Stepwise replacements in an antibody against an S4 RNA-binding domain

The target is the S4 RNA-binding domain of tyrosine--tRNA ligase from Listeria welshimeri serovar 6b.

Target sequence: VNLVDWLVSLGIEPSKRQAREDVTNGAIYINGERQQNVEKVIDASDRIENKFTIVRRGKKKYFLVSY

Starting antibody Fv, with heavy (HC) and light (LC) chains each numbered sequentially: VH: QVQLVQSGAEVKKPGSSVKVSCKASGGSAVIYYDHWVRQAPGQGLEYLGYIISDFGNTNYNEKFKGRVTITADKSTSTAYMELSSLRSEDTAVYYCARLVLSYDGIEEEYWGQGTMVTVSS VL: DVVMTQSPLSLPVTLGQPASISCRSSQSLDYSDGNGALYWFQQRPGQSPRRLIYKLSNRASGVPDRFSGSGSGTDFTLKISRVEAEDVGVYYCMQAYGSSNTFGQGTKLEIK

Computed backbone of the complex, before any changes:
Amino acid sequence: VNLVDWLVSLGIEPSKRQAREDVTNGAIYINGERQQNVEKVIDASDRIENKFTIVRRGKKKYFLVSY
Amino acid sequence: QVQLVQSGAEVKKPGSSVKVSCKASGGSAVIYYDHWVRQAPGQGLEYLGYIISDFGNTNYNEKFKGRVTITADKSTSTAYMELSSLRSEDTAVYYCARLVLSYDGIEEEYWGQGTMVTVSS
Amino acid sequence: DVVMTQSPLSLPVTLGQPASISCRSSQSLDYSDGNGALYWFQQRPGQSPRRLIYKLSNRASGVPDRFSGSGSGTDFTLKISRVEAEDVGVYYCMQAYGSSNTFGQGTKLEIK
Repeated sequence: VNLVDWLVSLGIEPSKRQAREDVTNGAIYINGERQQNVEKVIDASDRIENKFTIVRRGKKKYFLVSY
Repeated sequence: QVQLVQSGAEVKKPGSSVKVSCKASGGSAVIYYDHWVRQAPGQGLEYLGYIISDFGNTNYNEKFKGRVTITADKSTSTAYMELSSLRSEDTAVYYCARLVLSYDGIEEEYWGQGTMVTVSS
Repeated sequence: DVVMTQSPLSLPVTLGQPASISCRSSQSLDYSDGNGALYWFQQRPGQSPRRLIYKLSNRASGVPDRFSGSGSGTDFTLKISRVEAEDVGVYYCMQAYGSSNTFGQGTKLEIK
């Protein structure tokens, strides 16, 4: 799943436009790592112990993605 | 950096429960999760489960589901592991480990000193 | 439940020489991007364990570059390019692919 689509589908971002902008500007972190590649594909390697992913948007908004 | 200090050794009777604490000091982690692992004398490591402190989500090794409860108190930066219905085979050193997600994307892991729990009749 | 089998269980090594520890899983640990759900831990005598390698080949913070992890599918290896006295201890692999994490039985590294 593409990172931008993934963020929108989870409700972390309100739109693809906003998601692309936030990724490009460095506001999106996956498991603590800044992700600025709008073409990134989210897969199992983005899971902590294959069970969850922590997403940060900006400085203080955290989201838990459970599998 | 972060130091994890666990509660002291315990001697328990079969059928009772034990609750081990793990208090963190130092560091300013934004998100962290605490793992629990045990090691019977002369034996290898065995995973018990984890808790994600800010969210409260837990995951338990199925071998211990129904007997293990992992909790956290964010205000004191302390995690707890409770094991009920103790048996002699539960005699082990119990370790906590904290995995911290840093702002620069580096995962750091810290371990407590271990807590010996002895279950004897 | 994924079974992890280590070999050898005892590994005497001459100081300064390479060491290699194998870990085999009962099912594949591959992710589609080539990173595995395999981790390595070190436990020095009388100490708590510490994580050496996460997600197959990534060294944890503070781990010397003489340690490297590799492998795929069901076969994994931890290598120490040049063993130092401080490397004495027991090494464990762990899988995080299944619903429950499981460790290998451990490999005791000793200086001969």

All structures and binding effects here are computed predictions, not measurements.

Q: What is the expected effect of arginine in place of HC Tyr103 and aspartate in place of LC Tyr31?

A: Essentially none, so the starting design remains the baseline. The start has no reliable docking position. Here the CDR-H3 arginine hydrogen-bonds with target Arg56 and Lys59, but its charge sits close to that of Arg56, and the CDR-L1 aspartate finds no lasting partner.

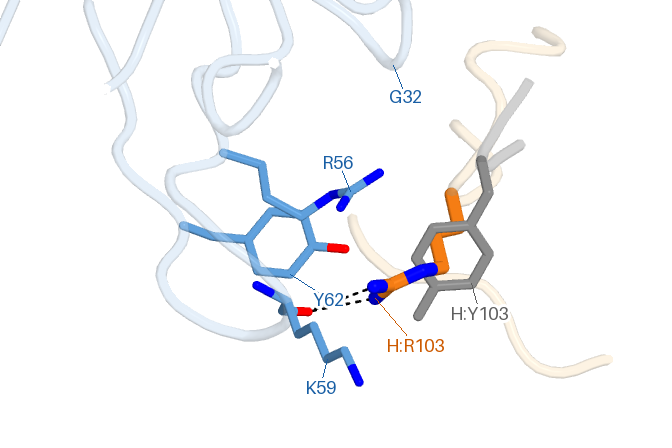
Arginine (new, orange) in place of HC Tyr103 (old, gray), with target Arg56 and Lys59 (blue). The close-ups each come from a single predicted structure, whose polar contacts are dashed; the discussion ignores those that don't recur across predictions.

Q: Up, down or flat: binding with valine in place of HC Tyr33 and leucine in place of LC Tyr31?

A: Up, in the prediction, and both enter the baseline. A defined interface emerges, with the CDR-H1 valine against target Phe52 and the leucine against target Ala44 and Asn50. Smaller nonpolar side chains may fit better here, though either replacement could be responsible.

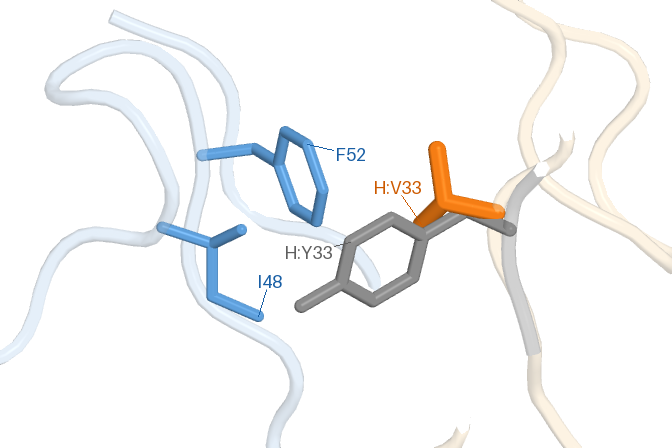
Valine in place of HC Tyr33, with target Ile48 and Phe52.

Q: Which way do methionine in place of HC Ile52 and histidine in place of HC Asp104 push binding?

A: Downward, as modelled. The CDR-H2 isoleucine rests on target Phe52 and Leu64, while the CDR-H3 aspartate only grazes target Gly32 and Glu33. The variant has no dependable placement, perhaps because flexible methionine fits the nonpolar patch less well.

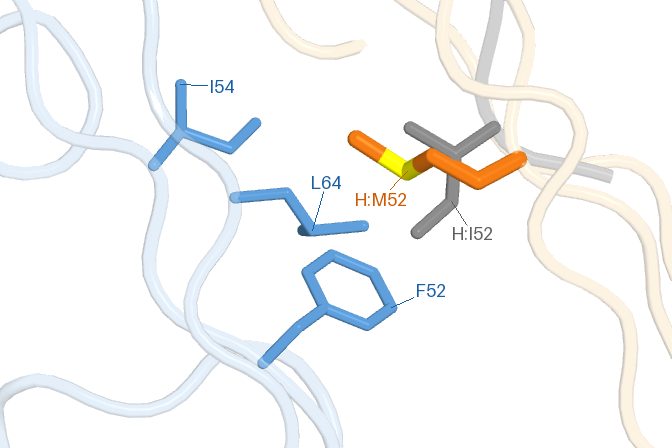
Methionine in place of HC Ile52, with target Phe52, Ile54 and Leu64.

Q: What should we expect from serine in place of HC Ile52 and histidine in place of LC Tyr97?

A: Much weaker predicted binding. The antibody again fails to dock convincingly. Small, polar serine probably cannot cover target Phe52 and Leu64, though changing the CDR-L3 tyrosine, which brushes target Asn50, may also matter.

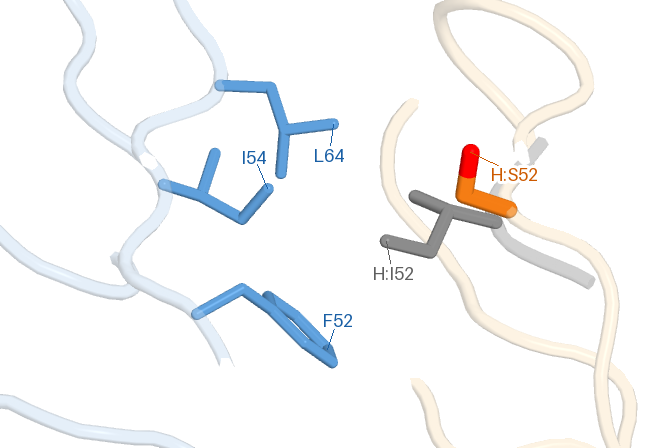
Serine in place of HC Ile52, overlaid on the baseline pose, with target Phe52 and Leu64.

Q: Does binding rise, fall or hold with isoleucine in place of HC Val33 and leucine in place of HC Ser102?

A: It is predicted to fall. Isoleucine meets target Phe52 as valine does, and the CDR-H3 leucine, like serine, only skims the loop around target Gly32. The added bulk brings no firm new contact, and LC Asp33 loses its packing against target Ala44.

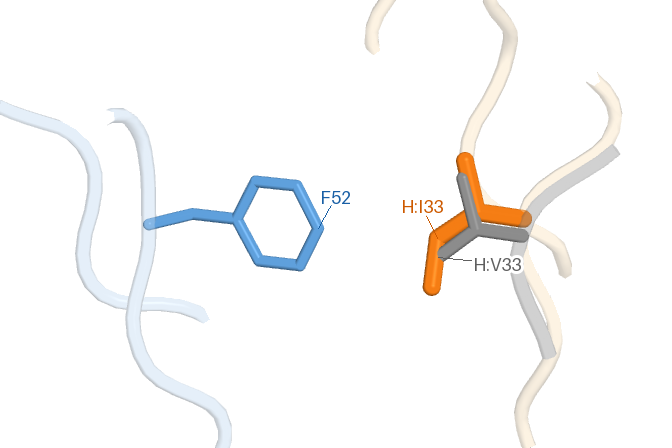
Isoleucine in place of HC Val33, with target Phe52.

Q: Where do glutamate in place of HC Tyr103 and aspartate in place of LC Ser99 move binding?

A: Nowhere much, by the prediction, so the baseline stays. Glutamate, like tyrosine, makes only glancing contacts, and the CDR-L3 aspartate, like serine, brushes target Lys51 without a salt bridge. HC Leu101 also slips off target Ile54.

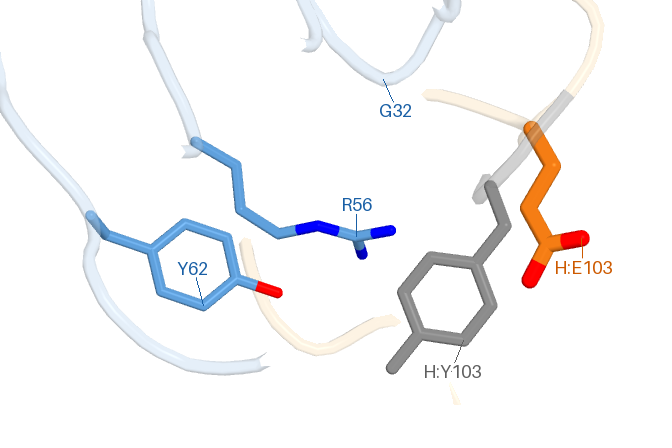
Glutamate in place of HC Tyr103, with target Gly32, Arg56 and Tyr62.

Q: What is the expected effect of valine in place of HC Leu101 and histidine in place of LC Ser32?

A: Binding is expected to diminish. The CDR-H3 leucine lies against target Asn31, Ile48 and Ile54, and the CDR-L1 serine hydrogen-bonds to the backbone of target Ala44. The variant's docking is uncertain; valine may be too short, or histidine too large.

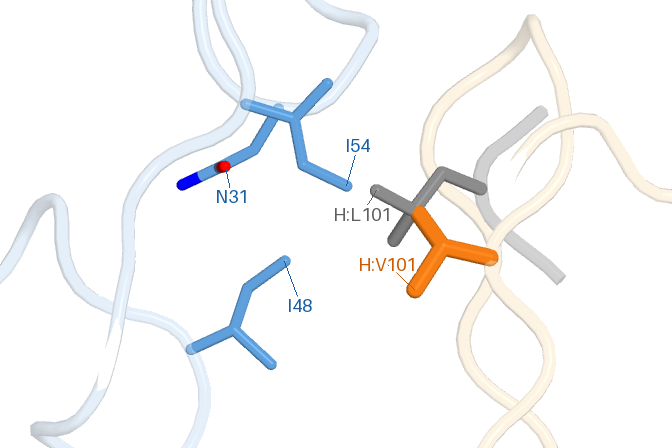
Valine in place of HC Leu101, with target Asn31, Ile48 and Ile54.

Q: Up, down or flat: binding with histidine in place of HC Asn57?

A: Up, as computed, giving a new baseline. Both side chains touch target Leu64 from CDR-H2, but the ring may offer it a broader surface. LC Tyr39 also gains packing against target Glu49.

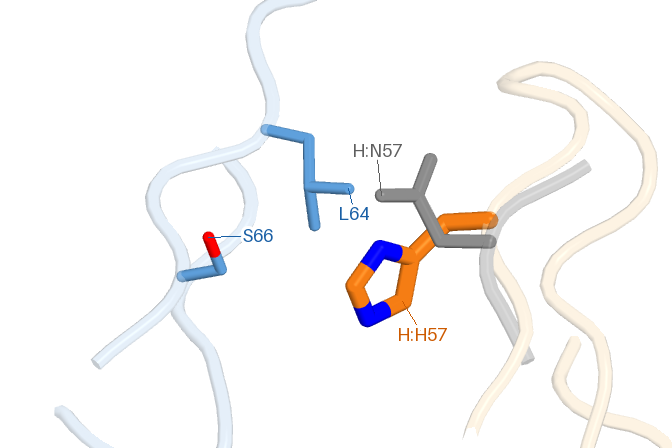
Histidine in place of HC Asn57, with target Leu64 and Ser66.

Q: In which direction do tryptophans in place of HC Phe55 and LC Asp33 push binding?

A: Downward, in the model. The CDR-H2 tryptophan keeps phenylalanine's contacts with target Tyr62, Phe63 and Leu64 and adds Ile54. The CDR-L1 tryptophan reaches target Arg47 but gives up aspartate's hydrogen bond to the target Ser45 backbone, while LC Ser32 loses its bond to target Ala44. Those losses may outweigh the added packing.

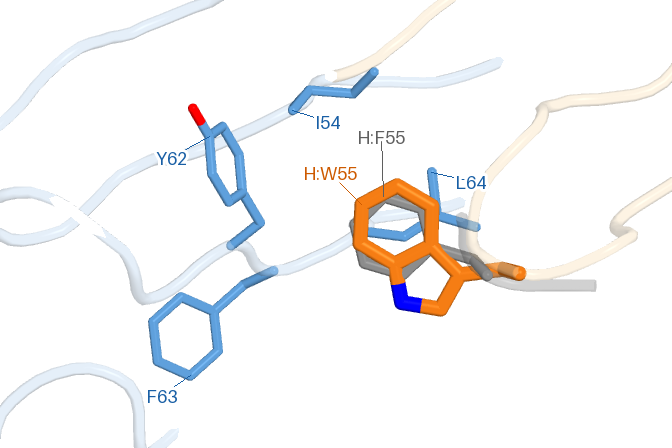
Tryptophan in place of HC Phe55, with target Ile54, Tyr62, Phe63 and Leu64.

Q: What should valine in place of HC His57 and lysine in place of LC Asp33 do to binding?

A: They are expected to weaken it. Valine still touches target Leu64. Lysine leaves target Ala44 and Ser45 for a salt bridge with Asp43, but approaches the target's positive Lys40, and HC Glu109 nears target Glu49. Either repulsion or the missing histidine ring could explain the drop.

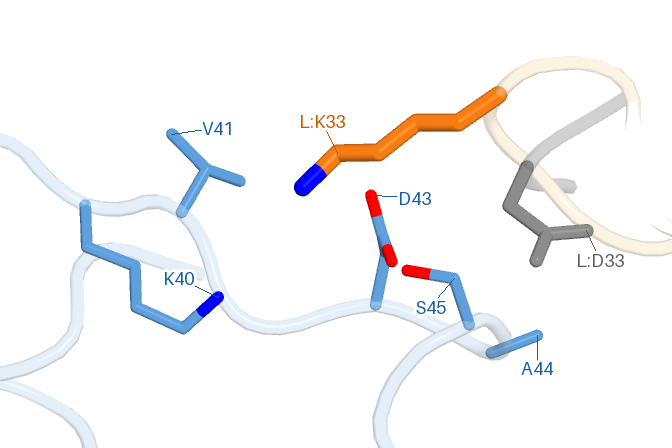
Lysine in place of LC Asp33, with target Lys40, Asp43 and Ser45.

Q: Does binding rise, fall or hold with isoleucine in place of HC Thr58 and glycine in place of HC Asp104?

A: It is predicted to rise, and both join the baseline. Neither side chain at HC 58, in CDR-H2, steadily engages the target. Glycine removes a negative charge near target Glu33 and forms a backbone-to-backbone hydrogen bond with target Gly32. That plausibly helps, despite HC Glu109 nearing target Glu49, but this step cannot separate the replacements.

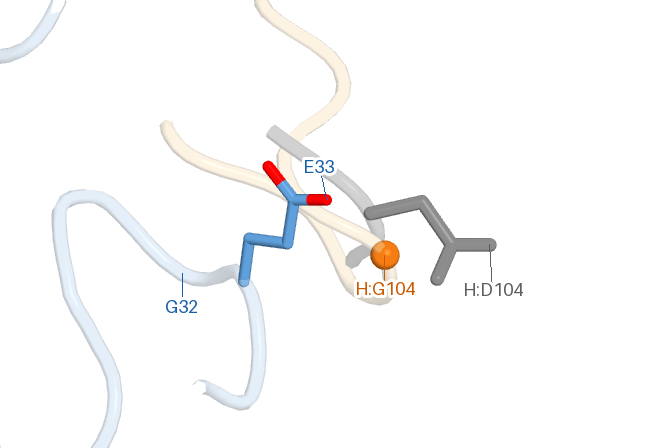
Glycine in place of HC Asp104, with target Gly32 and Glu33.

Q: Which way does aspartate in place of HC Tyr50 push binding?

A: Sharply downward, as modelled. The CDR-H2 tyrosine lies against target Lys51 and Phe52. Aspartate trades that for a salt bridge with Lys51 and sits near the target's negative Glu49, while LC Ala96 and LC Gly98 lose their backbone hydrogen bonds to Lys51. The charge pair apparently cannot repay those costs.

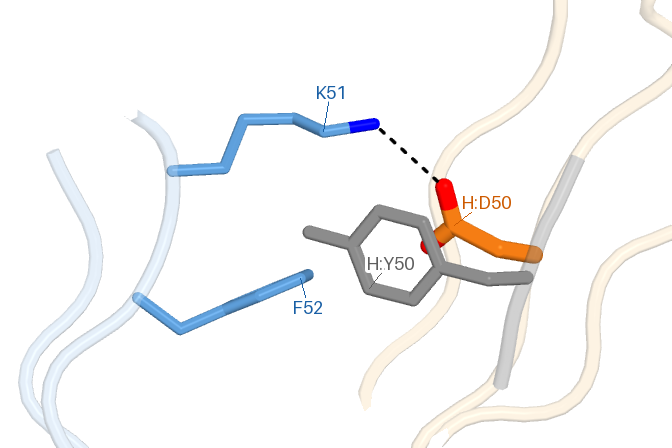
Aspartate in place of HC Tyr50, with target Lys51 and Phe52.

Q: What is the expected effect of asparagine back in place of HC His57?

A: Weaker predicted binding. Both residues touch target Leu64, so the contacts alone do not explain it, but it agrees with the earlier step favoring histidine.

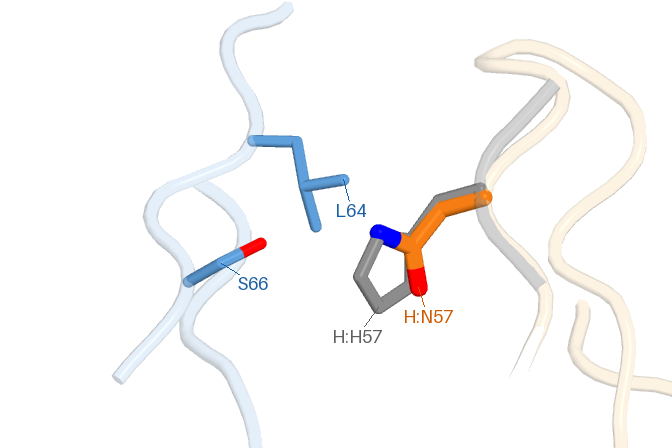
Asparagine in place of HC His57, with target Leu64 and Ser66.

Q: Up, down or flat: binding with tyrosine in place of HC Phe55?

A: Far down, in the prediction. The ring exchanges target Phe63 for Ile54. Despite some new contacts elsewhere, HC Ile31, HC Tyr50 and LC Tyr39 lose their packing against target Tyr62, Phe52 and Glu49, respectively. The added hydroxyl may suit this largely nonpolar patch poorly and shift the interface.

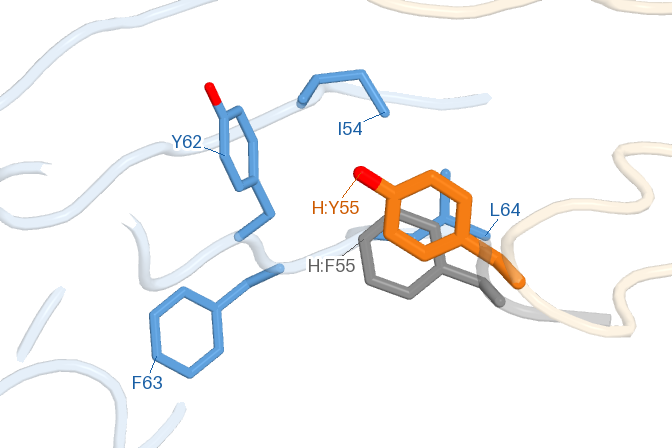
Tyrosine in place of HC Phe55, with target Ile54, Tyr62, Phe63 and Leu64.

Q: Where does serine in place of HC Tyr50 move binding?

A: Downward, as computed. Serine seems too short to reach target Lys51 and Phe52, and makes no lasting contact. The penalty is smaller than aspartate's, perhaps because serine brings no charge near target Glu49.

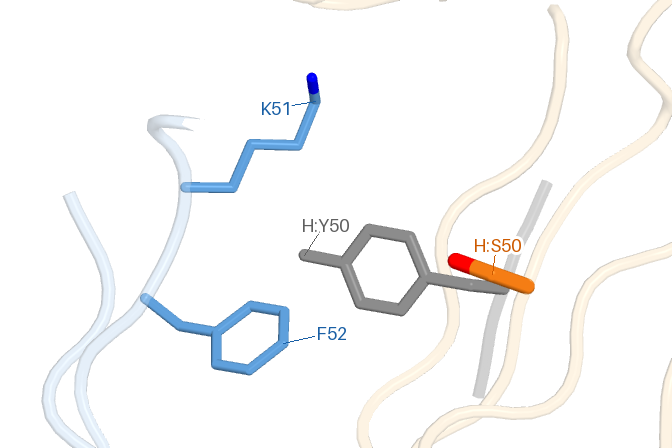
Serine in place of HC Tyr50, with target Lys51 and Phe52.

Q: What should we expect from arginine in place of HC Tyr103 and lysine in place of LC Asp33?

A: Enhanced predicted binding, and both enter the baseline. Arginine, like tyrosine, only grazes target Gly32. Lysine again trades target Ala44 and Ser45 for a salt bridge with Asp43, now without approaching Lys40. LC Leu31 and LC Ser32 gain packing against target Asn50 and Asp43, respectively, though hydrogen bonds from HC His35 to target Glu49 and HC Gly104 to target Gly32 disappear. The salt bridge may help, but neither replacement is tested alone.

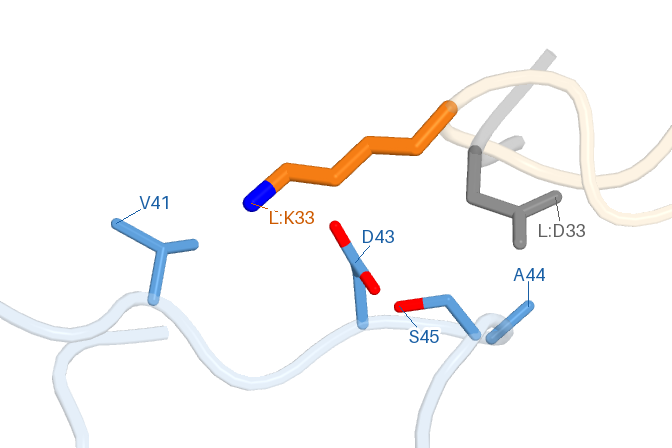
Lysine in place of LC Asp33, with target Asp43, Ala44 and Ser45.

Q: Does binding rise, fall or hold with methionine in place of HC Gly105?

A: It is predicted to fall. The CDR-H3 glycine skims target Asn31, Gly32 and Glu33, whereas methionine finds no steady partner, although HC His35 regains its bond to target Glu49. The loop may need glycine's small size or flexibility.

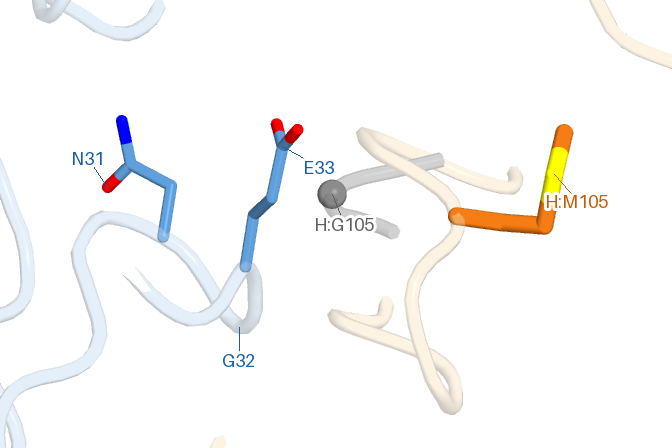
Methionine in place of HC Gly105, with target Asn31, Gly32 and Glu33.

The best design is the last baseline, carrying HC Val33, His57, Ile58, Arg103 and Gly104 with LC Leu31 and Lys33. Its predicted binding is far better than the start's, with moderate confidence in the modelled interface.

Final sequence: VH: QVQLVQSGAEVKKPGSSVKVSCKASGGSAVIYVDHWVRQAPGQGLEYLGYIISDFGHINYNEKFKGRVTITADKSTSTAYMELSSLRSEDTAVYYCARLVLSRGGIEEEYWGQGTMVTVSS VL: DVVMTQSPLSLPVTLGQPASISCRSSQSLDLSKGNGALYWFQQRPGQSPRRLIYKLSNRASGVPDRFSGSGSGTDFTLKISRVEAEDVGVYYCMQAYGSSNTFGQGTKLEIK

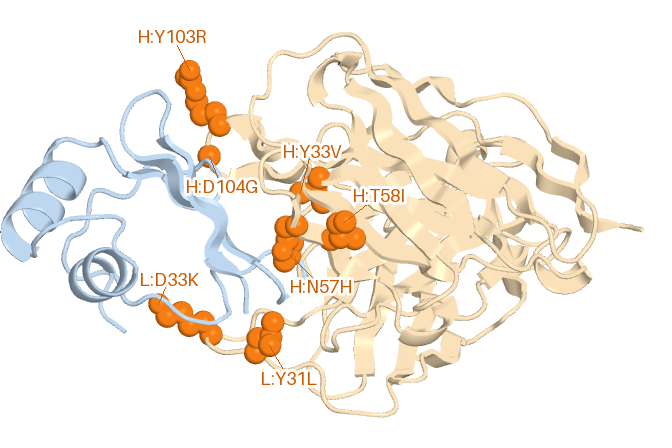
The final complex, with the target pale blue, the antibody pale orange and changed side chains as orange spheres.

The predictions favor nonpolar and aromatic cover for the target's strands: compact HC Val33 on Phe52, HC Tyr50 on Lys51 and Phe52, HC Ile52 on Phe52 and Leu64, HC Phe55 across Tyr62 to Leu64, and HC His57 on Leu64. Beside these, HC Leu101 reaches target Asn31 and Ile48.

Along the target loop from Asp43 to Lys51, they favor mostly polar partners: positive LC Lys33 at Asp43, small, hydrogen-bonding LC Ser32 at Asp43 and Ala44, and CDR-L3 backbone bonds to Asn50 and Lys51, with LC Leu31 adding packing.

They disfavor a small or acidic residue at HC 50, tyrosine at HC 55, asparagine at HC 57 and bulk at HC 105. A new salt bridge appears to be a poor trade when it costs aromatic packing and neighboring hydrogen bonds.